# Mutating a nanobody against an archaeal pyridoxamine 5'-phosphate oxidase domain protein

The target is an archaeal protein containing a pyridoxamine 5'-phosphate oxidase N-terminal domain.

Target sequence: MTFANDKLRNFVKEVSRGIVATIESDGQPHISVKNGRLRRDGTLELWNVFGGETVLNIEANPRVCVTFTDFNEVKGYRFKGLGKIEREGERFTKVKENLARANWVLRALIRVHVKEVTLISQKPDEVNKKIF

The binder is a 124-residue nanobody, numbered sequentially along its chain.

Starting sequence: QVQLQESGGGLVQAGESLRLSCAASGGTSRLNFMGWFRQAPGKEREFVASISVRDGKTYAMDFVKGRFTISRDNSKNTLYLQMNSLKPEDTAVYYCAAKVGDFPGFEAEDYLYWGQGTQVTVSS

Backbone model:
């Protein structure tokens, strides 16, 4: 809750798409790109518009790592945590309805309970600095 | 920094029209969507309408369809909201908002830049 301040939430909003790392059943890493938002309560929401391996991986192993990075300035944030898949409920329904207005189909809402946030930076005194 | 300034609000009677304007300035080249939100006293900001900067496609809530029209003048970086057949329930502060990214955005949390708002009051 306290780590999800306006600065961090606006950065995630401006980058808009996160790179999502998950663990496949054989231990191989998997990376996908998902639109995301950091909620005021510190939950990271990711939109699964296509049914895919990311959701299956999270259901089998909830450990995820998500980065939101400004590639022009080479700075951003790395979120580590545990993912849960929602296909029903009040928040899922609201996101699904909003996406449908733009002809996007929400197949699942990925909610990440964030355990750690670290900096991505080119500056030696900032890189990998733990901010949560 | 992107700056948004609304104008055109005021006091009108039910059934009348108003046109709101929003001038955008600053680093606007990355904006993909601009829109209007409104906030009645004691309520949360609600989405009214938005327009794609790139292709002009518009999105509007059902409660304003047929009455409000969103448009944009690319040459002036100006967003408009034409409001016809106004009702007392349309009374609110109207906010211009803008965002980056490829999703149009239908919640206040989707929008990154905000104007200060302009009051619209519709008397019966």

The target's site spans helices bearing Lys13, Glu14 and residues 91 to 102, strands bearing Arg37, Arg39 and Trp47, and a loop bearing Trp104. The nanobody meets it mainly through CDR3, where mutations lie unless stated otherwise. Every structure and outcome here is computed rather than measured. Each round mutates the running best and is compared with it.

Round 1. Y111D+L112Q makes for a much worse predicted binder. Binder Tyr111 originally forms a backbone hydrogen bond to target Lys13, while Leu112 packs against target Asn10, Lys13 and Glu14. With smaller or more polar side chains in their place, no reliable pose emerges. Either mutation could be responsible.

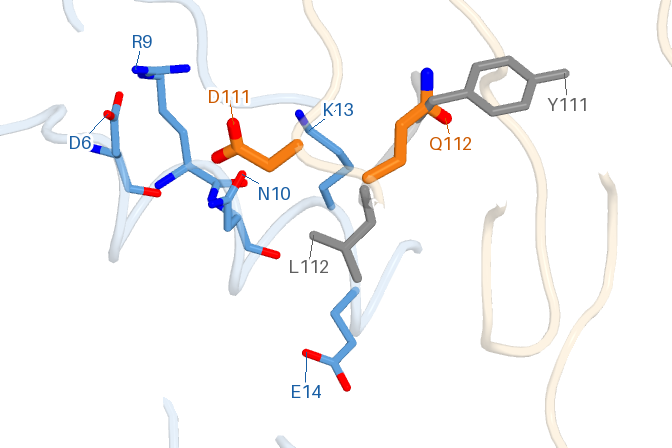
Y111D+L112Q laid onto the earlier pose near target Asn10, Lys13 and Glu14, with old side chains gray, new ones orange and target residues blue. The close-ups each come from a single predicted structure, whose polar contacts are dashed; some don't hold up in repeat predictions, and the text doesn't count them.

Round 2. F103G+L112I weakens predicted binding. Binder Phe103 rests against target Trp47, Asn98, Leu99, Ala102 and Trp104, whereas glycine only grazes that Trp104. Ile112 keeps target Lys13 and Glu14 but loses Asn10. Vacating a largely hydrophobic patch is a plausible cost, though neither mutation is isolated.

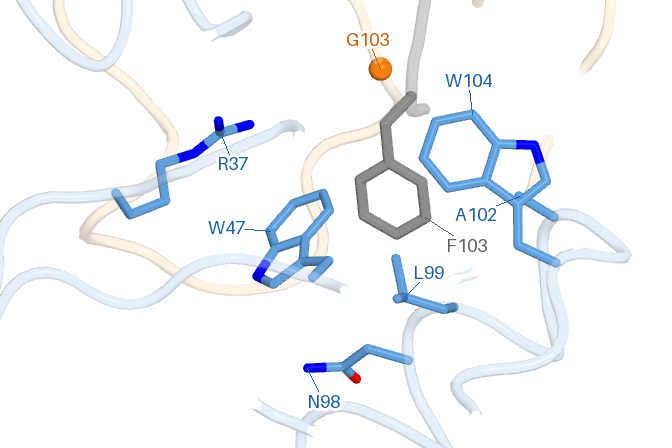
F103G beside target Trp47, Leu99 and Trp104.

Round 3. My read on F106I+E109L is a large loss in predicted affinity. The pair removes a ring lying against target Asn98, Arg101 and Ala102, along with an acid that forms a salt bridge to target Arg39. The variant has no dependable pose, and both losses are suspects.

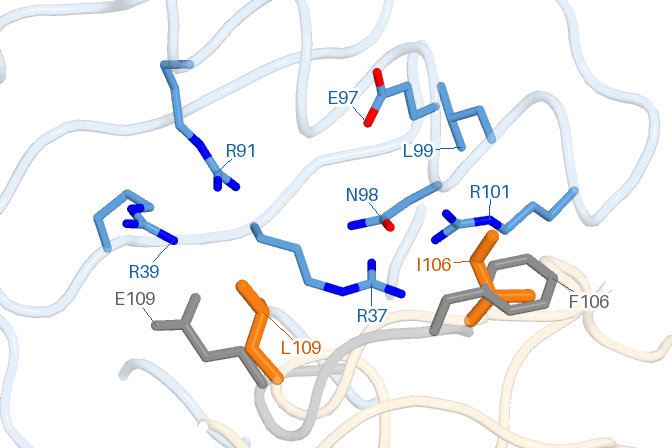
F106I+E109L near target Arg39, Asn98 and Arg101.

Round 4. P104S+Y111H gives a far poorer modelled binder. Binder Pro104 packs on target Ala102, and Tyr111 has its backbone bond to target Lys13. Serine frees the backbone and histidine shrinks the ring, but without a settled pose their effects cannot be separated.

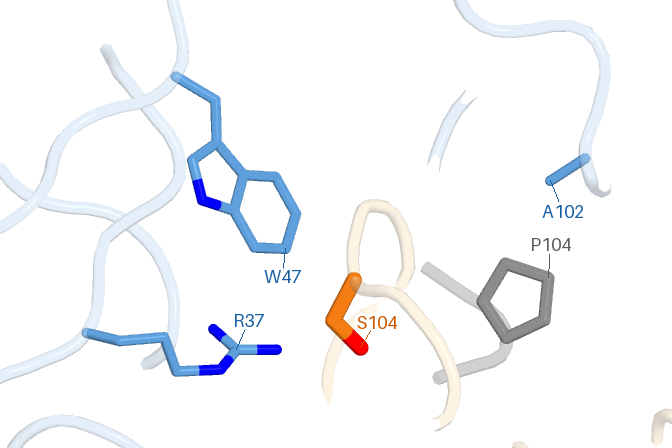
P104S laid onto the earlier pose near target Trp47 and Ala102.

Round 5. G101S strengthens predicted binding and joins the running best. Like the glycine, serine only brushes target Ser16. The changes lie elsewhere: binder Glu107 and Glu109 gain salt bridges to target Arg37, and binder Lys99 no longer sits close to that like charge. Serine may steer the loop into a better arrangement, despite some lost packing.

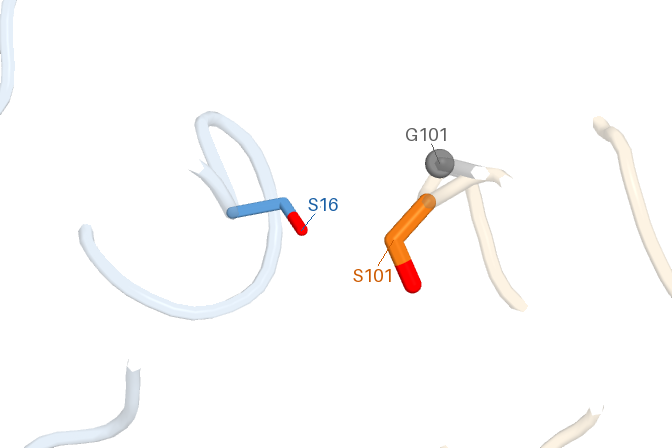
G101S beside target Ser16.

Round 6. I read G105S+L112A as a steep drop in expected affinity. Binder Gly105 has no steady target contact, while Leu112 covers target Asn10, Lys13 and Glu14. Serine restricts the backbone and alanine offers less packing surface. No trustworthy pose remains to show which matters.

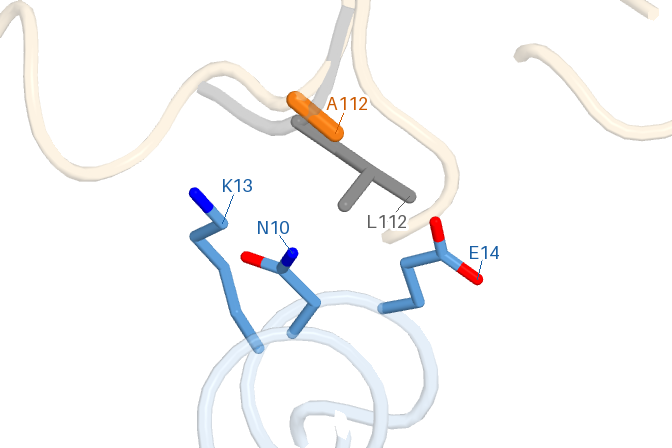
L112A beside target Asn10, Lys13 and Glu14.

Round 7. Y111L+L112F makes a much worse binder in the prediction, which finds no clear pose. Beforehand, binder Tyr111 only skims target Lys13, and Leu112 packs on the same helix. Both replacements are hydrophobic, so hydrophobicity alone seems insufficient here.

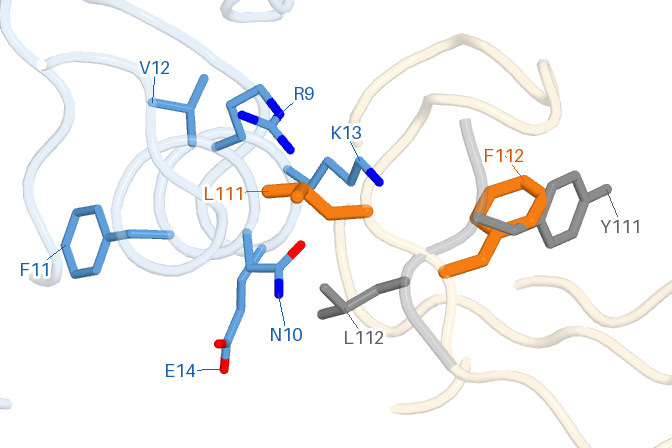
Y111L+L112F laid onto the earlier pose near target Asn10, Lys13 and Glu14.

Round 8. R30Y+F106G sharply weakens modelled binding. Binder Arg30, in CDR1, gives up the charge that pairs with target Glu14, and Phe106 gives up the ring that covers target Asn98, Arg101 and Ala102. The pose becomes uncertain, and either loss could explain it.

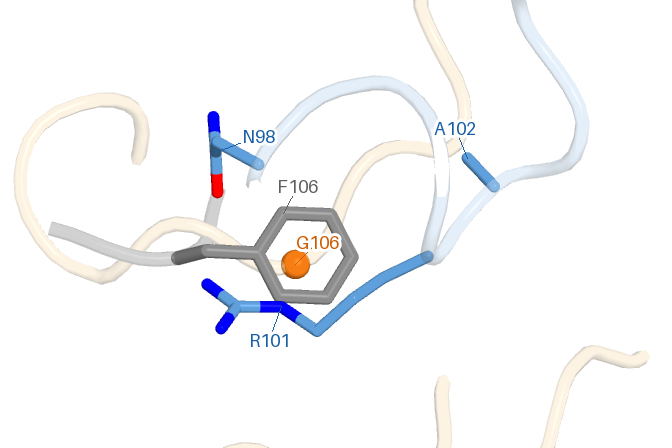
F106G beside target Asn98, Arg101 and Ala102.

Round 9. My read on L112A alone is a large predicted loss. Where leucine packs on target Asn10, Lys13 and Glu14, alanine makes only glancing contact with the latter two. Binder Glu107 also loses salt bridges to target Arg37 and Lys94. In this background, leucine seems to help seat the wider loop.

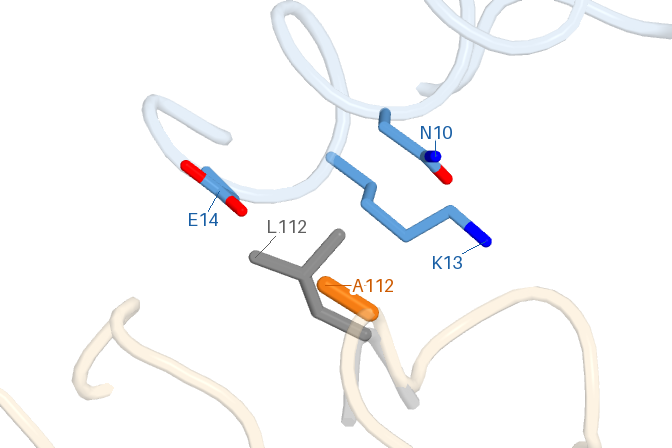
L112A next to target Asn10, Lys13 and Glu14.

Round 10. K99L+G105S makes for a much better predicted binder, and both mutations are carried forward. Neither old residue contacts the target steadily. Binder Leu99 now grazes target Arg37, while Ser105 still has no steady partner. Nearby, binder Val100 gains backbone hydrogen bonds to target Ser16 and Arg37. Removing a positive charge may ease the approach to this basic surface, but the credit belongs to the pair.

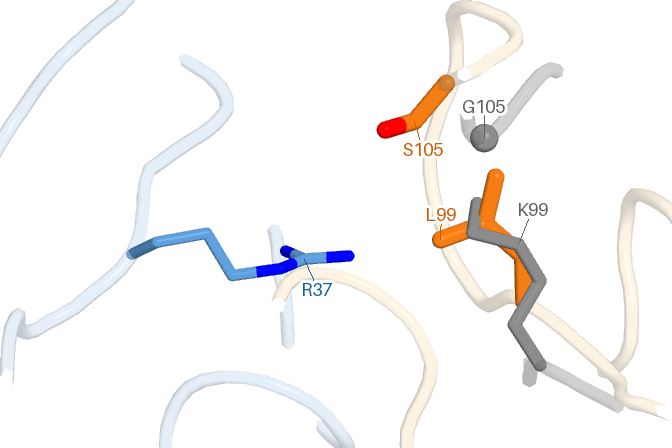
K99L+G105S with target Arg37.

Round 11. Y113K leaves predicted binding about unchanged and is not kept. Tyrosine's hydrogen bond to target Glu14 disappears, and lysine finds no steady partner despite its complementary charge. Gains elsewhere, including a salt bridge from binder Glu109 to target Arg40, may compensate.

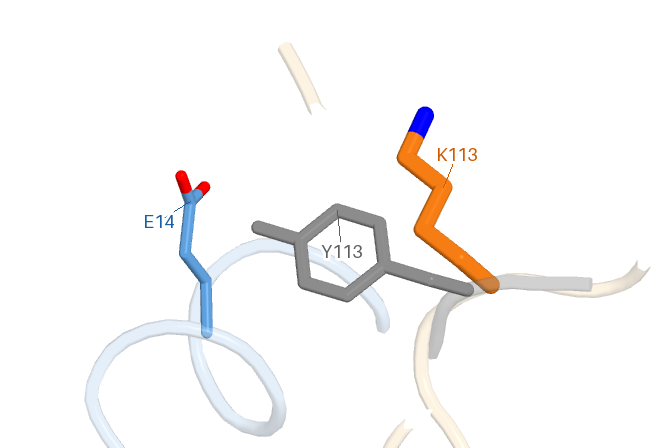
Y113K beside target Glu14.

Round 12. I read E107R+L112A as a gain in predicted affinity, and it becomes the running best. Binder Glu107's salt bridge to target Arg91 gives way to an arginine close to the like charges of target Arg91 and Lys94, normally a liability. However, Arg107 packs on target Asn98, which gains hydrogen bonds from binder Ser105 and the Phe106 backbone. Binder Ala112 packs on target Lys13 and Glu14, and binder Arg30 switches from target Glu14 to Asp70. Given round 9, alanine's effect appears to depend on the surrounding loop.

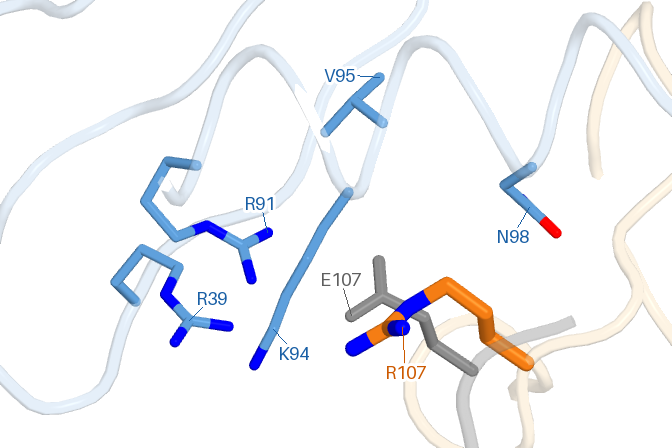
E107R near target Arg91, Lys94 and Asn98.

Round 13. P104S alone yields a far worse modelled binder, with no reliable pose. Proline's packing on target Ala102 seems too modest to explain that, so its rigid ring probably also shapes the loop between binder Phe103 and Phe106.

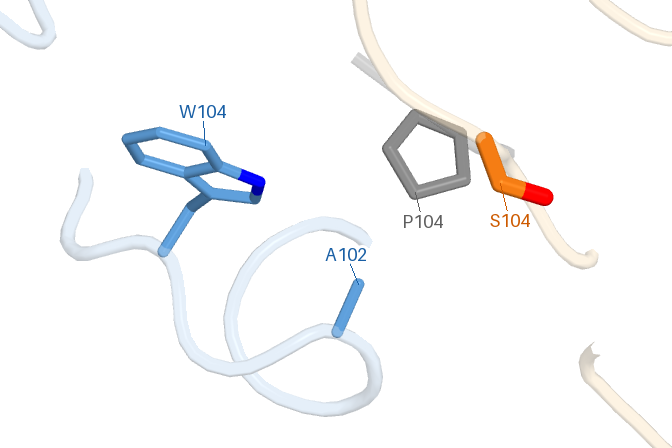
P104S laid onto the earlier pose near target Ala102 and Trp104.

Round 14. F103I greatly weakens predicted binding. Isoleucine keeps contact with target Trp47, Val49, Leu99 and Trp104 but loses Asn35 and Phe50. Binder Val100's backbone bonds also vanish, as does binder Asp102's salt bridge to target Arg17. The flat, longer ring apparently fits this pocket and positions its neighbours in a way that a branched chain cannot.

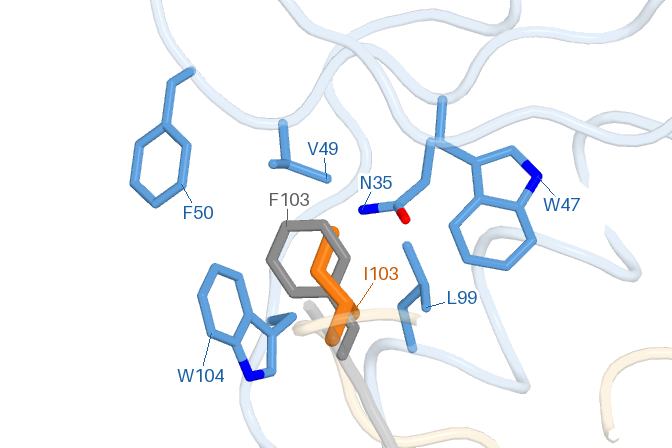
F103I among target Asn35, Trp47, Phe50 and Trp104.

Round 15. My read on F106Q is a large fall in computed affinity, with no convincing pose. Phenylalanine packs on target Arg101 and Ala102 while its backbone bonds to target Asn98. Polar, flexible glutamine probably cannot replace that broad nonpolar face, which also fits rounds 3 and 8.

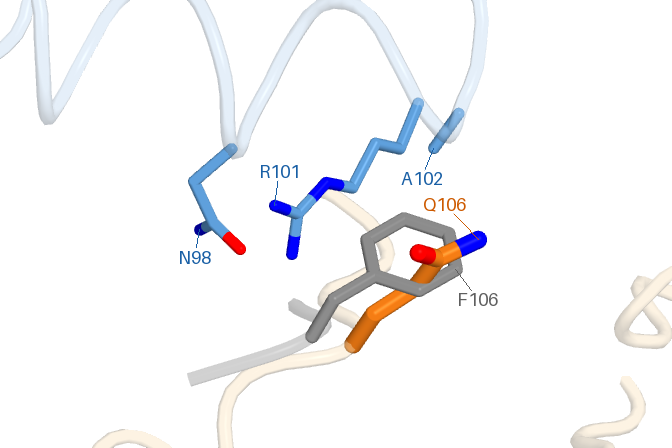
F106Q beside target Asn98, Arg101 and Ala102.

Round 16. D102N+R107E makes for a much worse predicted binder. Binder Asp102 forms a salt bridge with target Arg17 and hydrogen bonds with target Asn35, and asparagine removes its charge. Glutamate at binder position 107 should suit target Arg91 and Lys94, yet the pair yields no dependable pose.

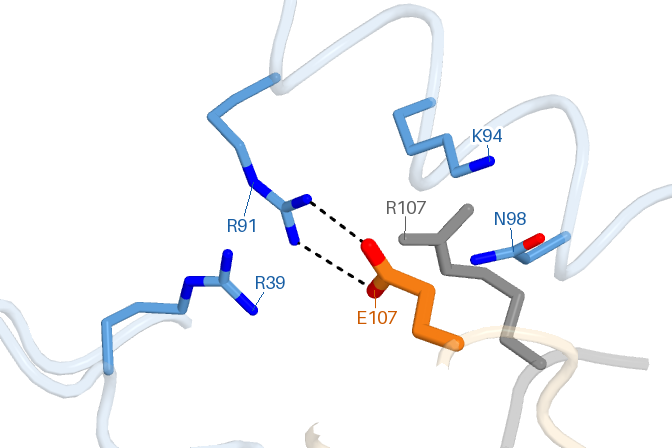
R107E near target Arg91, Lys94 and Asn98.

Round 17. Y111R severely weakens modelled binding and leaves the pose unresolved. Binder Tyr111 makes only slight contact with target Lys13, so its contacts do not explain the result. Since every variant replacing it loses its pose, the tyrosine may support the loop's own fold.

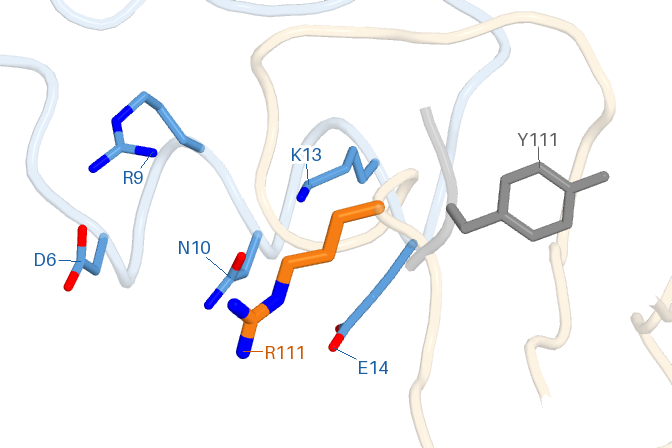
Y111R laid onto the earlier pose near target Arg9, Asn10 and Lys13.

Round 18. I read S101A+R107D as no real difference in predicted affinity, and it is not kept. Binder Ala101 brushes target Ser16, Asn35, Arg37 and Trp47 just as serine does. Binder Asp107 trades packing on target Asn98 for a salt bridge to Lys94, while binder Glu109 loses its bridge to target Arg91. An acid thus seems tolerable at 107, which points toward D102N in round 16 without proving it.

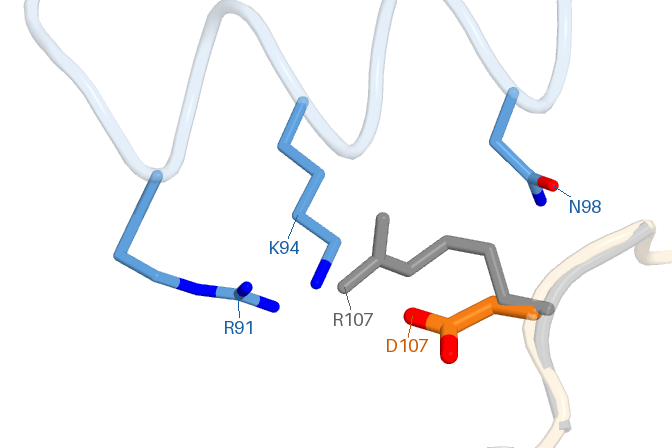
R107D near target Arg91, Lys94 and Asn98.

The best design is the one from round 12, carrying K99L+G101S+G105S+E107R+L112A. It has a confidently modelled interface and is predicted to bind far better than the start.

Final sequence: QVQLQESGGGLVQAGESLRLSCAASGGTSRLNFMGWFRQAPGKEREFVASISVRDGKTYAMDFVKGRFTISRDNSKNTLYLQMNSLKPEDTAVYYCAALVSDFPSFRAEDYAYWGQGTQVTVSS

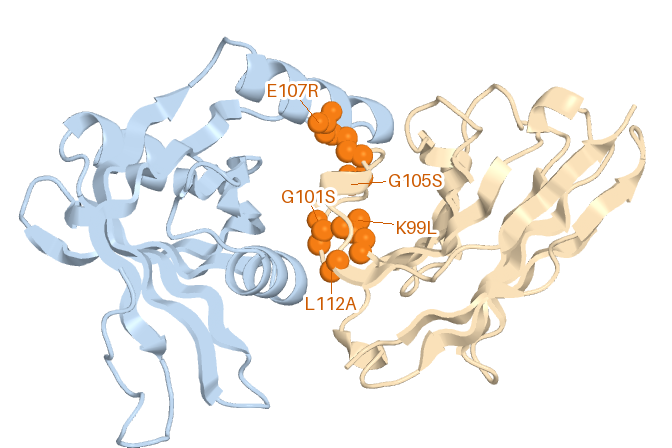
The final complex, with the target pale blue, the binder pale orange and side chains that differ from the start shown as orange spheres.

Against this target, the predictions favor a CDR3 anchored by aromatic rings: Phe103 in the pocket formed by target Trp47, Val49, Phe50, Leu99 and Trp104, and Phe106 against target Arg101 and Ala102. Binder Pro104 and Tyr111 appear to support that arrangement. The preferred designs retain acids at binder positions 102, 109 and 110, facing target Arg17, Arg39 and Arg37 respectively, though none is tested alone.

The predictions also favor serine or perhaps alanine over glycine at binder position 101, and Leu99 together with Ser105, which accompany new backbone bonds from Val100 to the target. Position 107 can accept either charge, 113 tolerates lysine, and alanine at 112 succeeds only in the later loop, first arriving alongside Arg107. Avoid replacing the rings at binder positions 103, 104, 106 and 111, and do not judge a residue by its direct contacts alone.